User: The target is a DUF4287 domain-containing protein from a Chloroflexota bacterium, and the binder is an antibody Fv. Where do they meet?

Target: MTLQDHLADPKFRSYITNIEAKTGNGPDDFIRLARKKGFLEPGVKAGPIIEWLNKDFGLGRGHAMAVVVVLRTAGGK

Starting Fv: VH: EVQLVQSGAEVKKPGESLKISCKGSGYTFTSYYMSWVRQMPGKGLEWMGFIHPLLSVTNYAPSFQGQVTISADKSISTAYLQWSSLKASDTAMYYCARGLSRSNPKVLGSWGQGTLVTVSS VL: DIQMTQSPSSLSASVGDRVTITCRASQSIDNQLAWYQQKPGKAPKLLIYAASSLQSGVPSRFSGSGSGTDFTLTISSLQPEDFATYYCQQDEILPLTFGQGTKVEIK

Reply: The heavy chain (HC) covers a helix end and adjoining loop, from target Glu20 to Asn25. The light chain (LC) mainly faces a helix bearing target Arg32, Leu33 and Lys36. Numbering is sequential along each chain, and residues without HC or LC belong to the target. Every structure and outcome here is a computed prediction, with no laboratory measurement behind it.

User: Is the mutant with leucine in place of LC Ile93 predicted to bind more strongly?

Reply: Yes, it is. Isoleucine only grazes Leu33, while leucine rests against both Leu33 and Phe57. Branching farther from the backbone probably helps it reach this hydrophobic patch. This mutant becomes the parent sequence.

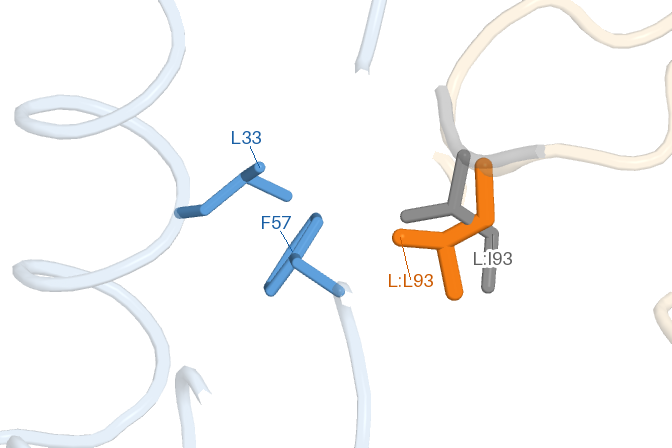
Leucine in place of LC Ile93, with the old side chain gray, the new one orange, and target Leu33 and Phe57 blue. Each close-up shows one of several predicted models, with close polar atoms joined by dashes; some don't hold up in repeat predictions, and the text doesn't count them.

User: Will tryptophan in place of HC Phe50, with tyrosine in place of LC Ser28, bind worse?

Reply: Yes, far worse by prediction, so the parent sequence stays. Tryptophan keeps the contact with Gly24, but tyrosine lies against Lys36 without serine's backbone hydrogen bond to it. Either that loss or the added bulk could be responsible.

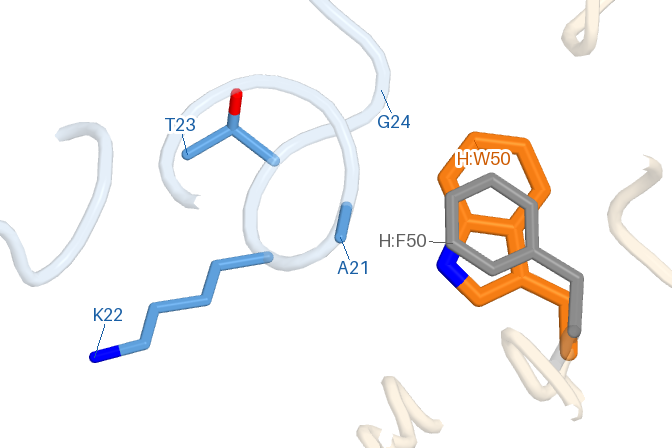
Tryptophan in place of HC Phe50, beside target Ala21 through Gly24.

User: With tyrosine in place of HC Arg102 and valine in place of LC Leu94, does the binder hold on differently?

Reply: Yes, its predicted hold weakens, and neither mutation is kept. The pose shifts: valine meets Gly24 instead of Thr23, and tyrosine brushes Asp28 where arginine brushes Glu20. HC Tyr33 gains a different hydrogen bond to Glu20 but loses those to the Glu20 and Ala21 backbone, which may loosen its grip.

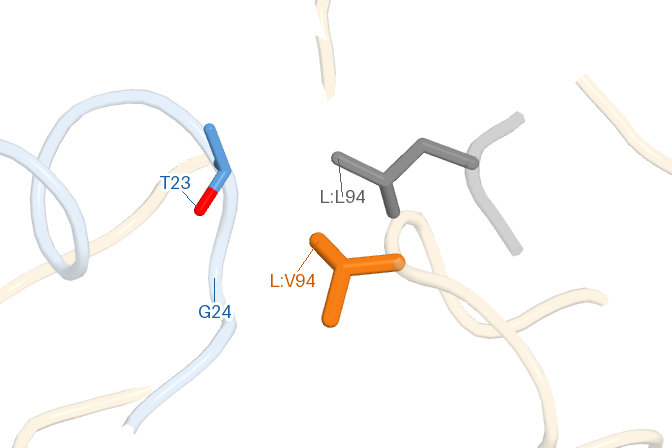
Valine in place of LC Leu94, near target Thr23 and Gly24.

User: How is binding affected by isoleucine in place of HC Val57 and aspartate in place of LC Glu92?

Reply: Positively, the prediction says, and both enter the parent sequence. Isoleucine covers Ala21 and Lys22 as valine does. Aspartate gives up Leu33 but retains the salt bridges to Arg32 and Lys36. Fuller packing or a shorter, less flexible acid might help, though their effects cannot be separated.

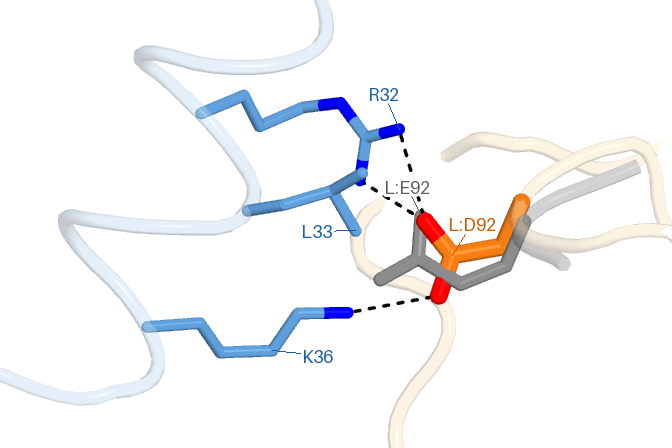
Aspartate in place of LC Glu92, with target Arg32, Leu33 and Lys36.

User: Can I use arginine in place of HC Tyr33 and asparagine in place of HC Ser103 without losing binding?

Reply: No, predicted binding drops sharply, so both are discarded. In the parent sequence, tyrosine hydrogen-bonds to the Glu20 and Ala21 backbone, while serine hardly reaches Glu20. The mutant has no reliable pose, so a poor fit for flexible arginine is only a guess.

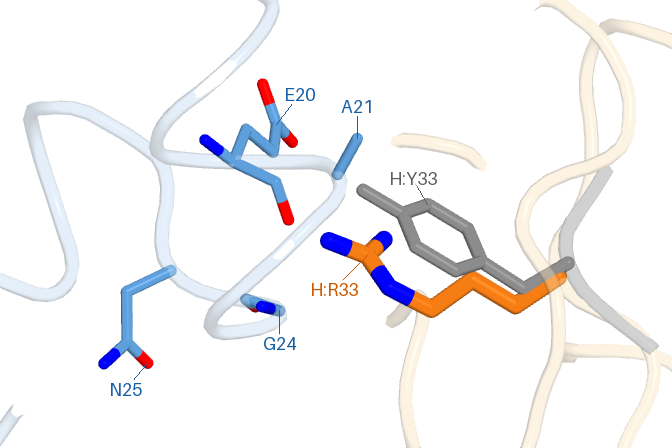
Arginine in place of HC Tyr33, overlaid on the parent pose near target Glu20 and Ala21.

User: Does histidine in place of HC Tyr33, with isoleucine in place of HC His52, cost us anything?

Reply: Yes, a great deal of predicted binding, and the parent sequence stands. Both original rings lie against Ala21. Changing them together may disrupt that fit, but the mutant's placement is too uncertain to read contacts.

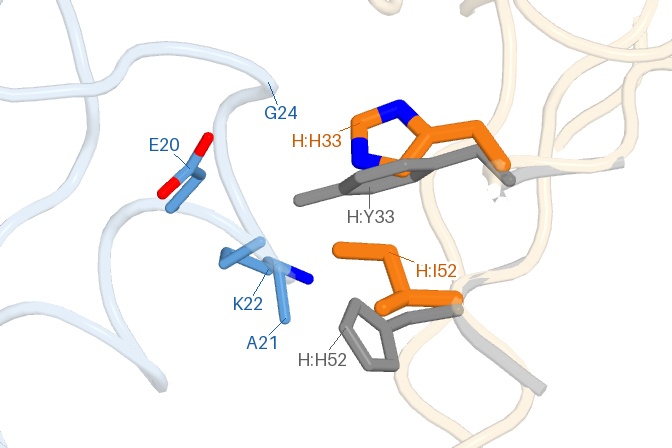
Histidine in place of HC Tyr33 and isoleucine in place of HC His52, overlaid on the parent pose around target Ala21.

User: Does lysine in place of HC Asn59, with asparagine in place of LC Asp92, strengthen predicted binding?

Reply: No, it is computed to be much weaker, with no dependable pose, and neither is kept. The parent's asparagine hydrogen-bonds to the Lys22 backbone, and its aspartate pairs with Arg32 and Lys36. Adding positive charge while removing negative charge plausibly suits these basic residues poorly.

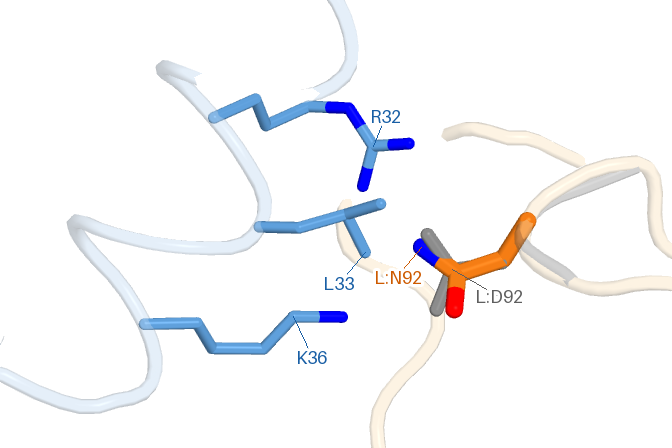
Asparagine in place of LC Asp92, overlaid on the parent pose by target Arg32 and Lys36.

User: Is asparagine in place of HC His52 going to bind worse?

Reply: Yes, far worse in the model, so it is dropped. Histidine's packing on Ala21 gives way to a hydrogen bond with Glu20. HC Tyr33 also loses Ala21 and HC Pro105 loses Gly24, although HC Lys106 gains bonds to Gly24 and Asp29. New polar contacts apparently cannot replace the snug fit around Ala21.

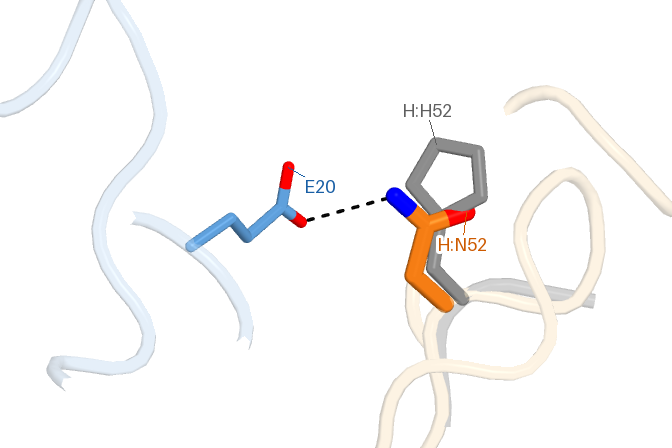
Asparagine in place of HC His52 near target Glu20, with the parent overlaid on the new pose.

User: Does the hold change with tyrosine in place of HC Phe50 and proline in place of HC Lys106?

Reply: Yes, it is predicted to loosen greatly, leaving the parent sequence unchanged. Proline cannot supply lysine's hydrogen bond to Asn25, and tyrosine adds a hydroxyl to the ring lying on Gly24. Either could matter, but no trustworthy pose emerges.

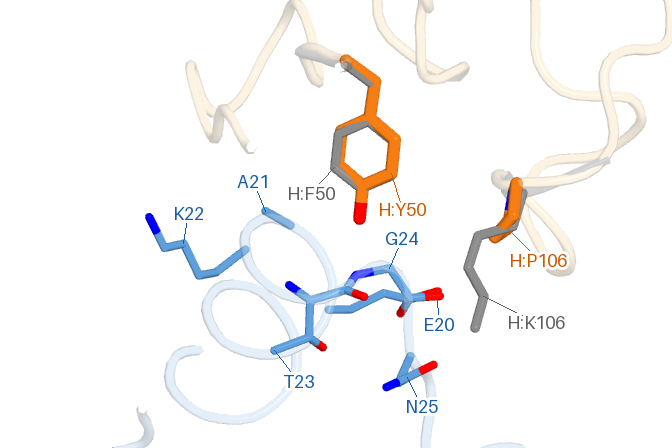
Tyrosine in place of HC Phe50 and proline in place of HC Lys106, overlaid on the parent pose along target Glu20 through Asn25.

User: What does arginine in place of LC Gln32 do to binding?

Reply: Little, as predicted here, and it is not adopted. Like glutamine, it touches target Arg32, and it adds a salt bridge to Asp29. Repulsion between the two arginines may cancel that gain.

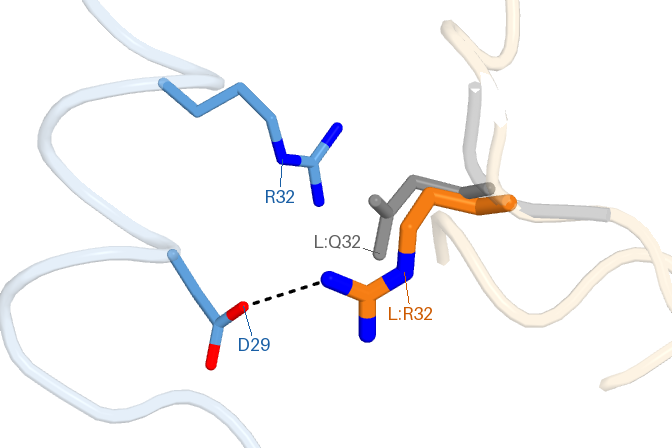
Arginine in place of LC Gln32, with target Asp29 and Arg32.

User: Can I safely order glutamate in place of HC Ile57 with phenylalanine in place of LC Asp92?

Reply: No, binding is expected to fall steeply, so keep the parent sequence. A charge replaces the hydrophobic contact with Ala21 and Lys22, and phenylalanine cannot form salt bridges with Arg32 and Lys36. Both are plausible causes, though the mutant cannot be placed with confidence.

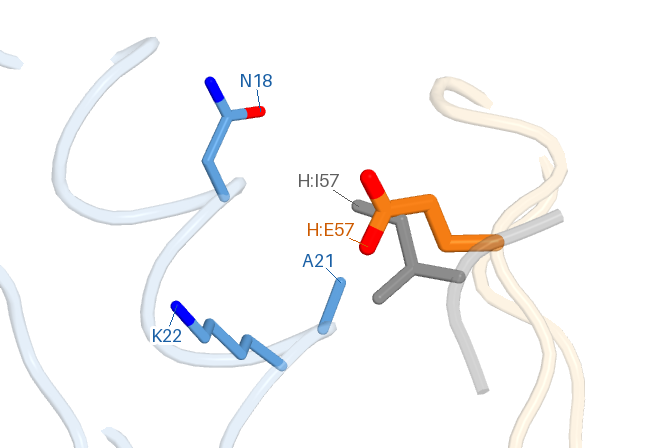
Glutamate in place of HC Ile57, near target Asn18, Ala21 and Lys22.

User: Is there a cost to tyrosine in place of both LC Asp30 and LC Asp92?

Reply: Yes, modelled binding declines, and the pair is set aside. In the parent sequence, both aspartates form salt bridges with Arg32 and Lys36. In the shifted pose, LC Tyr30 reaches Leu33 and Lys37, and LC Tyr92 reaches Leu33, Asp56 and Phe57, while HC His52 leaves Ala21. The new contacts seem not to repay those losses.

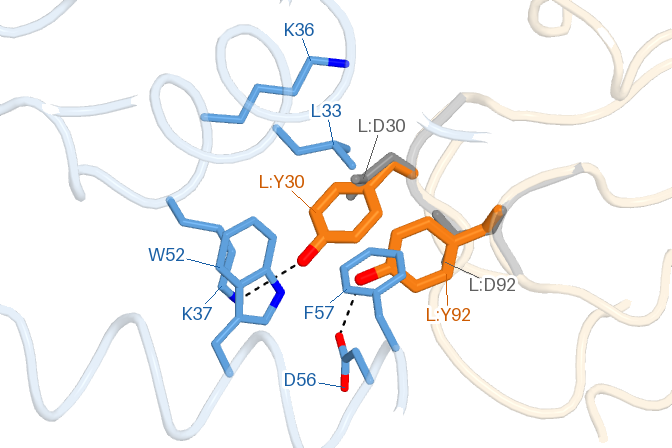
Tyrosine in place of LC Asp30 and LC Asp92 near target Leu33, Lys37, Asp56 and Phe57, with the parent overlaid on the new pose.

User: Is histidine in place of HC Tyr33, with threonine in place of LC Ser28, predicted to bind more strongly?

Reply: Yes, predicted binding is much stronger, and this becomes the parent sequence. Histidine keeps the packing and backbone hydrogen bond at Ala21 but drops the bond to Glu20. Threonine preserves the backbone bond to Lys36. HC Phe50 now also meets Lys22, and HC Ile57 meets Asn18. The smaller ring may let its neighbours settle closer, but neither mutation is tested alone, and the same histidine fares badly alongside HC Ile52.

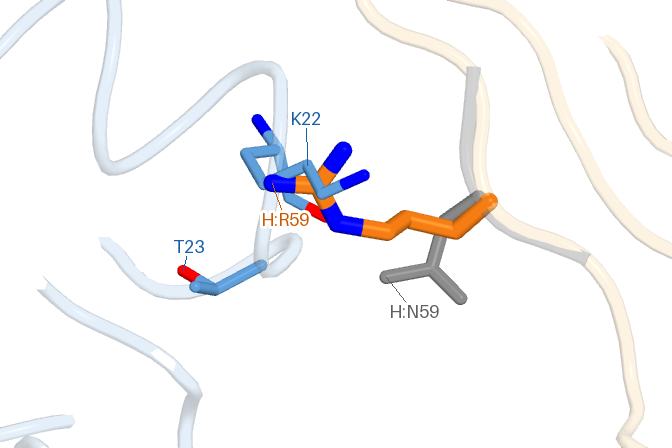
User: Will aspartate in place of LC Ile29 bind worse?

Reply: Yes, the prediction is far worse, so it is rejected. Isoleucine only skims Arg32 and Lys36, and aspartate makes no lasting target contact. Those contacts do not explain the drop; perhaps isoleucine supports its own loop.

User: That skips a mutant that comes just before the histidine and threonine pair, made from the parent sequence that still has HC Tyr33. With arginine in place of HC Asn59 and isoleucine in place of HC Lys106, does the binder hold on differently?

Reply: Yes, its predicted hold is far weaker, and neither is kept. The original residues hydrogen-bond to the Lys22 backbone and Asn25, respectively. Losing those bonds may be the cause, but there is no reliable pose to check.

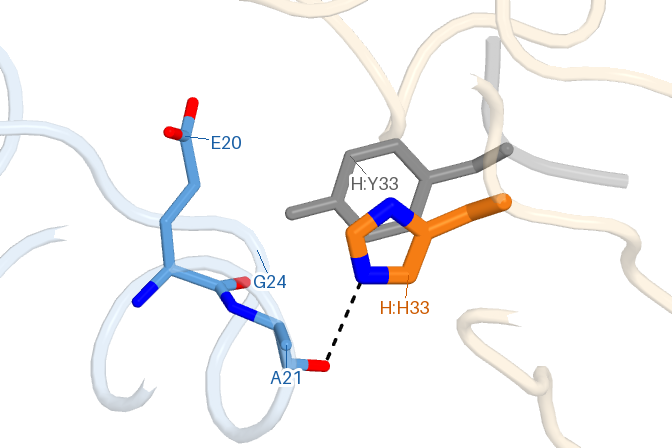
Histidine in place of HC Tyr33, with target Glu20, Ala21 and Gly24.



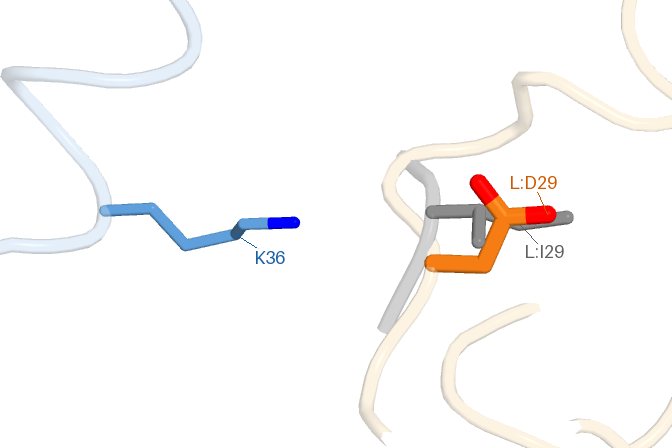
Aspartate in place of LC Ile29, near target Lys36.

User: On the current parent sequence, how does arginine in place of LC Gln32 affect binding?

Reply: Predicted binding is again about the same, so glutamine stays. The added salt bridge to Asp29 still comes with a like charge beside target Arg32, suggesting the same trade-off.

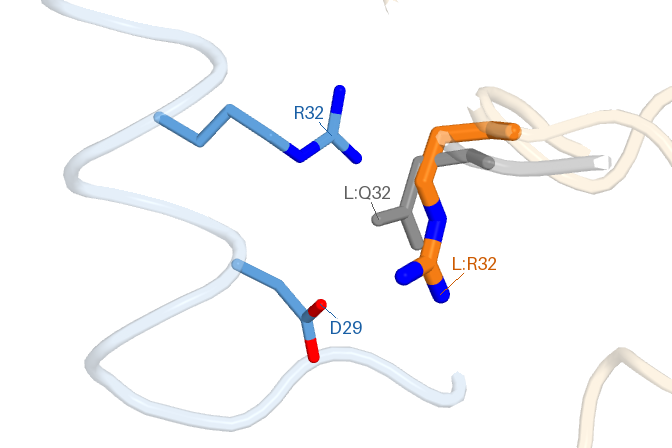
Arginine in place of LC Gln32, beside target Asp29 and Arg32.

User: Can I use phenylalanine in place of HC His52 without losing binding?

Reply: Yes, binding is expected to hold steady, though histidine is retained. Both rings rest on Ala21. Given asparagine's poor result, a flat ring seems to matter more here than hydrogen bonding.

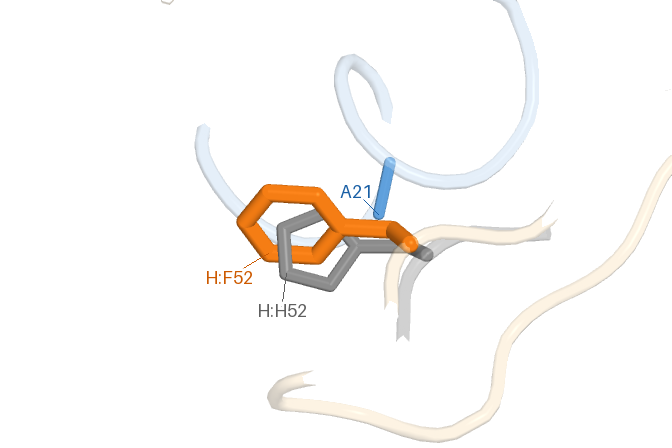
Phenylalanine in place of HC His52, against target Ala21.

User: Which design comes out best, and what does this target want?

Reply: The best carries HC His33 and Ile57 with LC Thr28, Asp92 and Leu93, and is predicted to bind far better than the start, with a confidently modelled interface.

Final Fv: VH: EVQLVQSGAEVKKPGESLKISCKGSGYTFTSYHMSWVRQMPGKGLEWMGFIHPLLSITNYAPSFQGQVTISADKSISTAYLQWSSLKASDTAMYYCARGLSRSNPKVLGSWGQGTLVTVSS VL: DIQMTQSPSSLSASVGDRVTITCRASQTIDNQLAWYQQKPGKAPKLLIYAASSLQSGVPSRFSGSGSGTDFTLTISSLQPEDFATYYCQQDDLLPLTFGQGTKVEIK

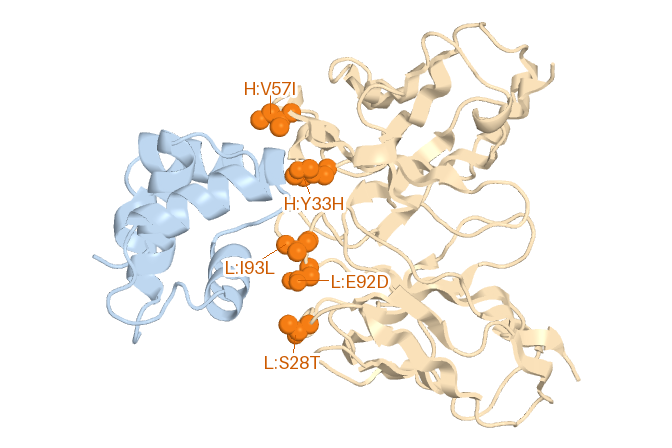
The final complex, with the target pale blue, the binder pale orange and the mutated side chains as orange spheres.

The predictions favor close packing around target Ala21 through Gly24: rings at HC positions 33, 50 and 52, and a branched hydrophobic residue at HC 57. They favor keeping HC Asn59 and HC Lys106 as hydrogen-bond partners, acids at LC 30 and 92 facing Arg32 and Lys36, and leucine at LC 93 against Leu33 and Phe57.

They disfavor asparagine at HC 52 and aspartate at LC 29. With less certainty, because those mutations come in pairs, they also argue against enlarging HC Phe50, putting positive charge at HC 33 or 59, or removing the LC acids.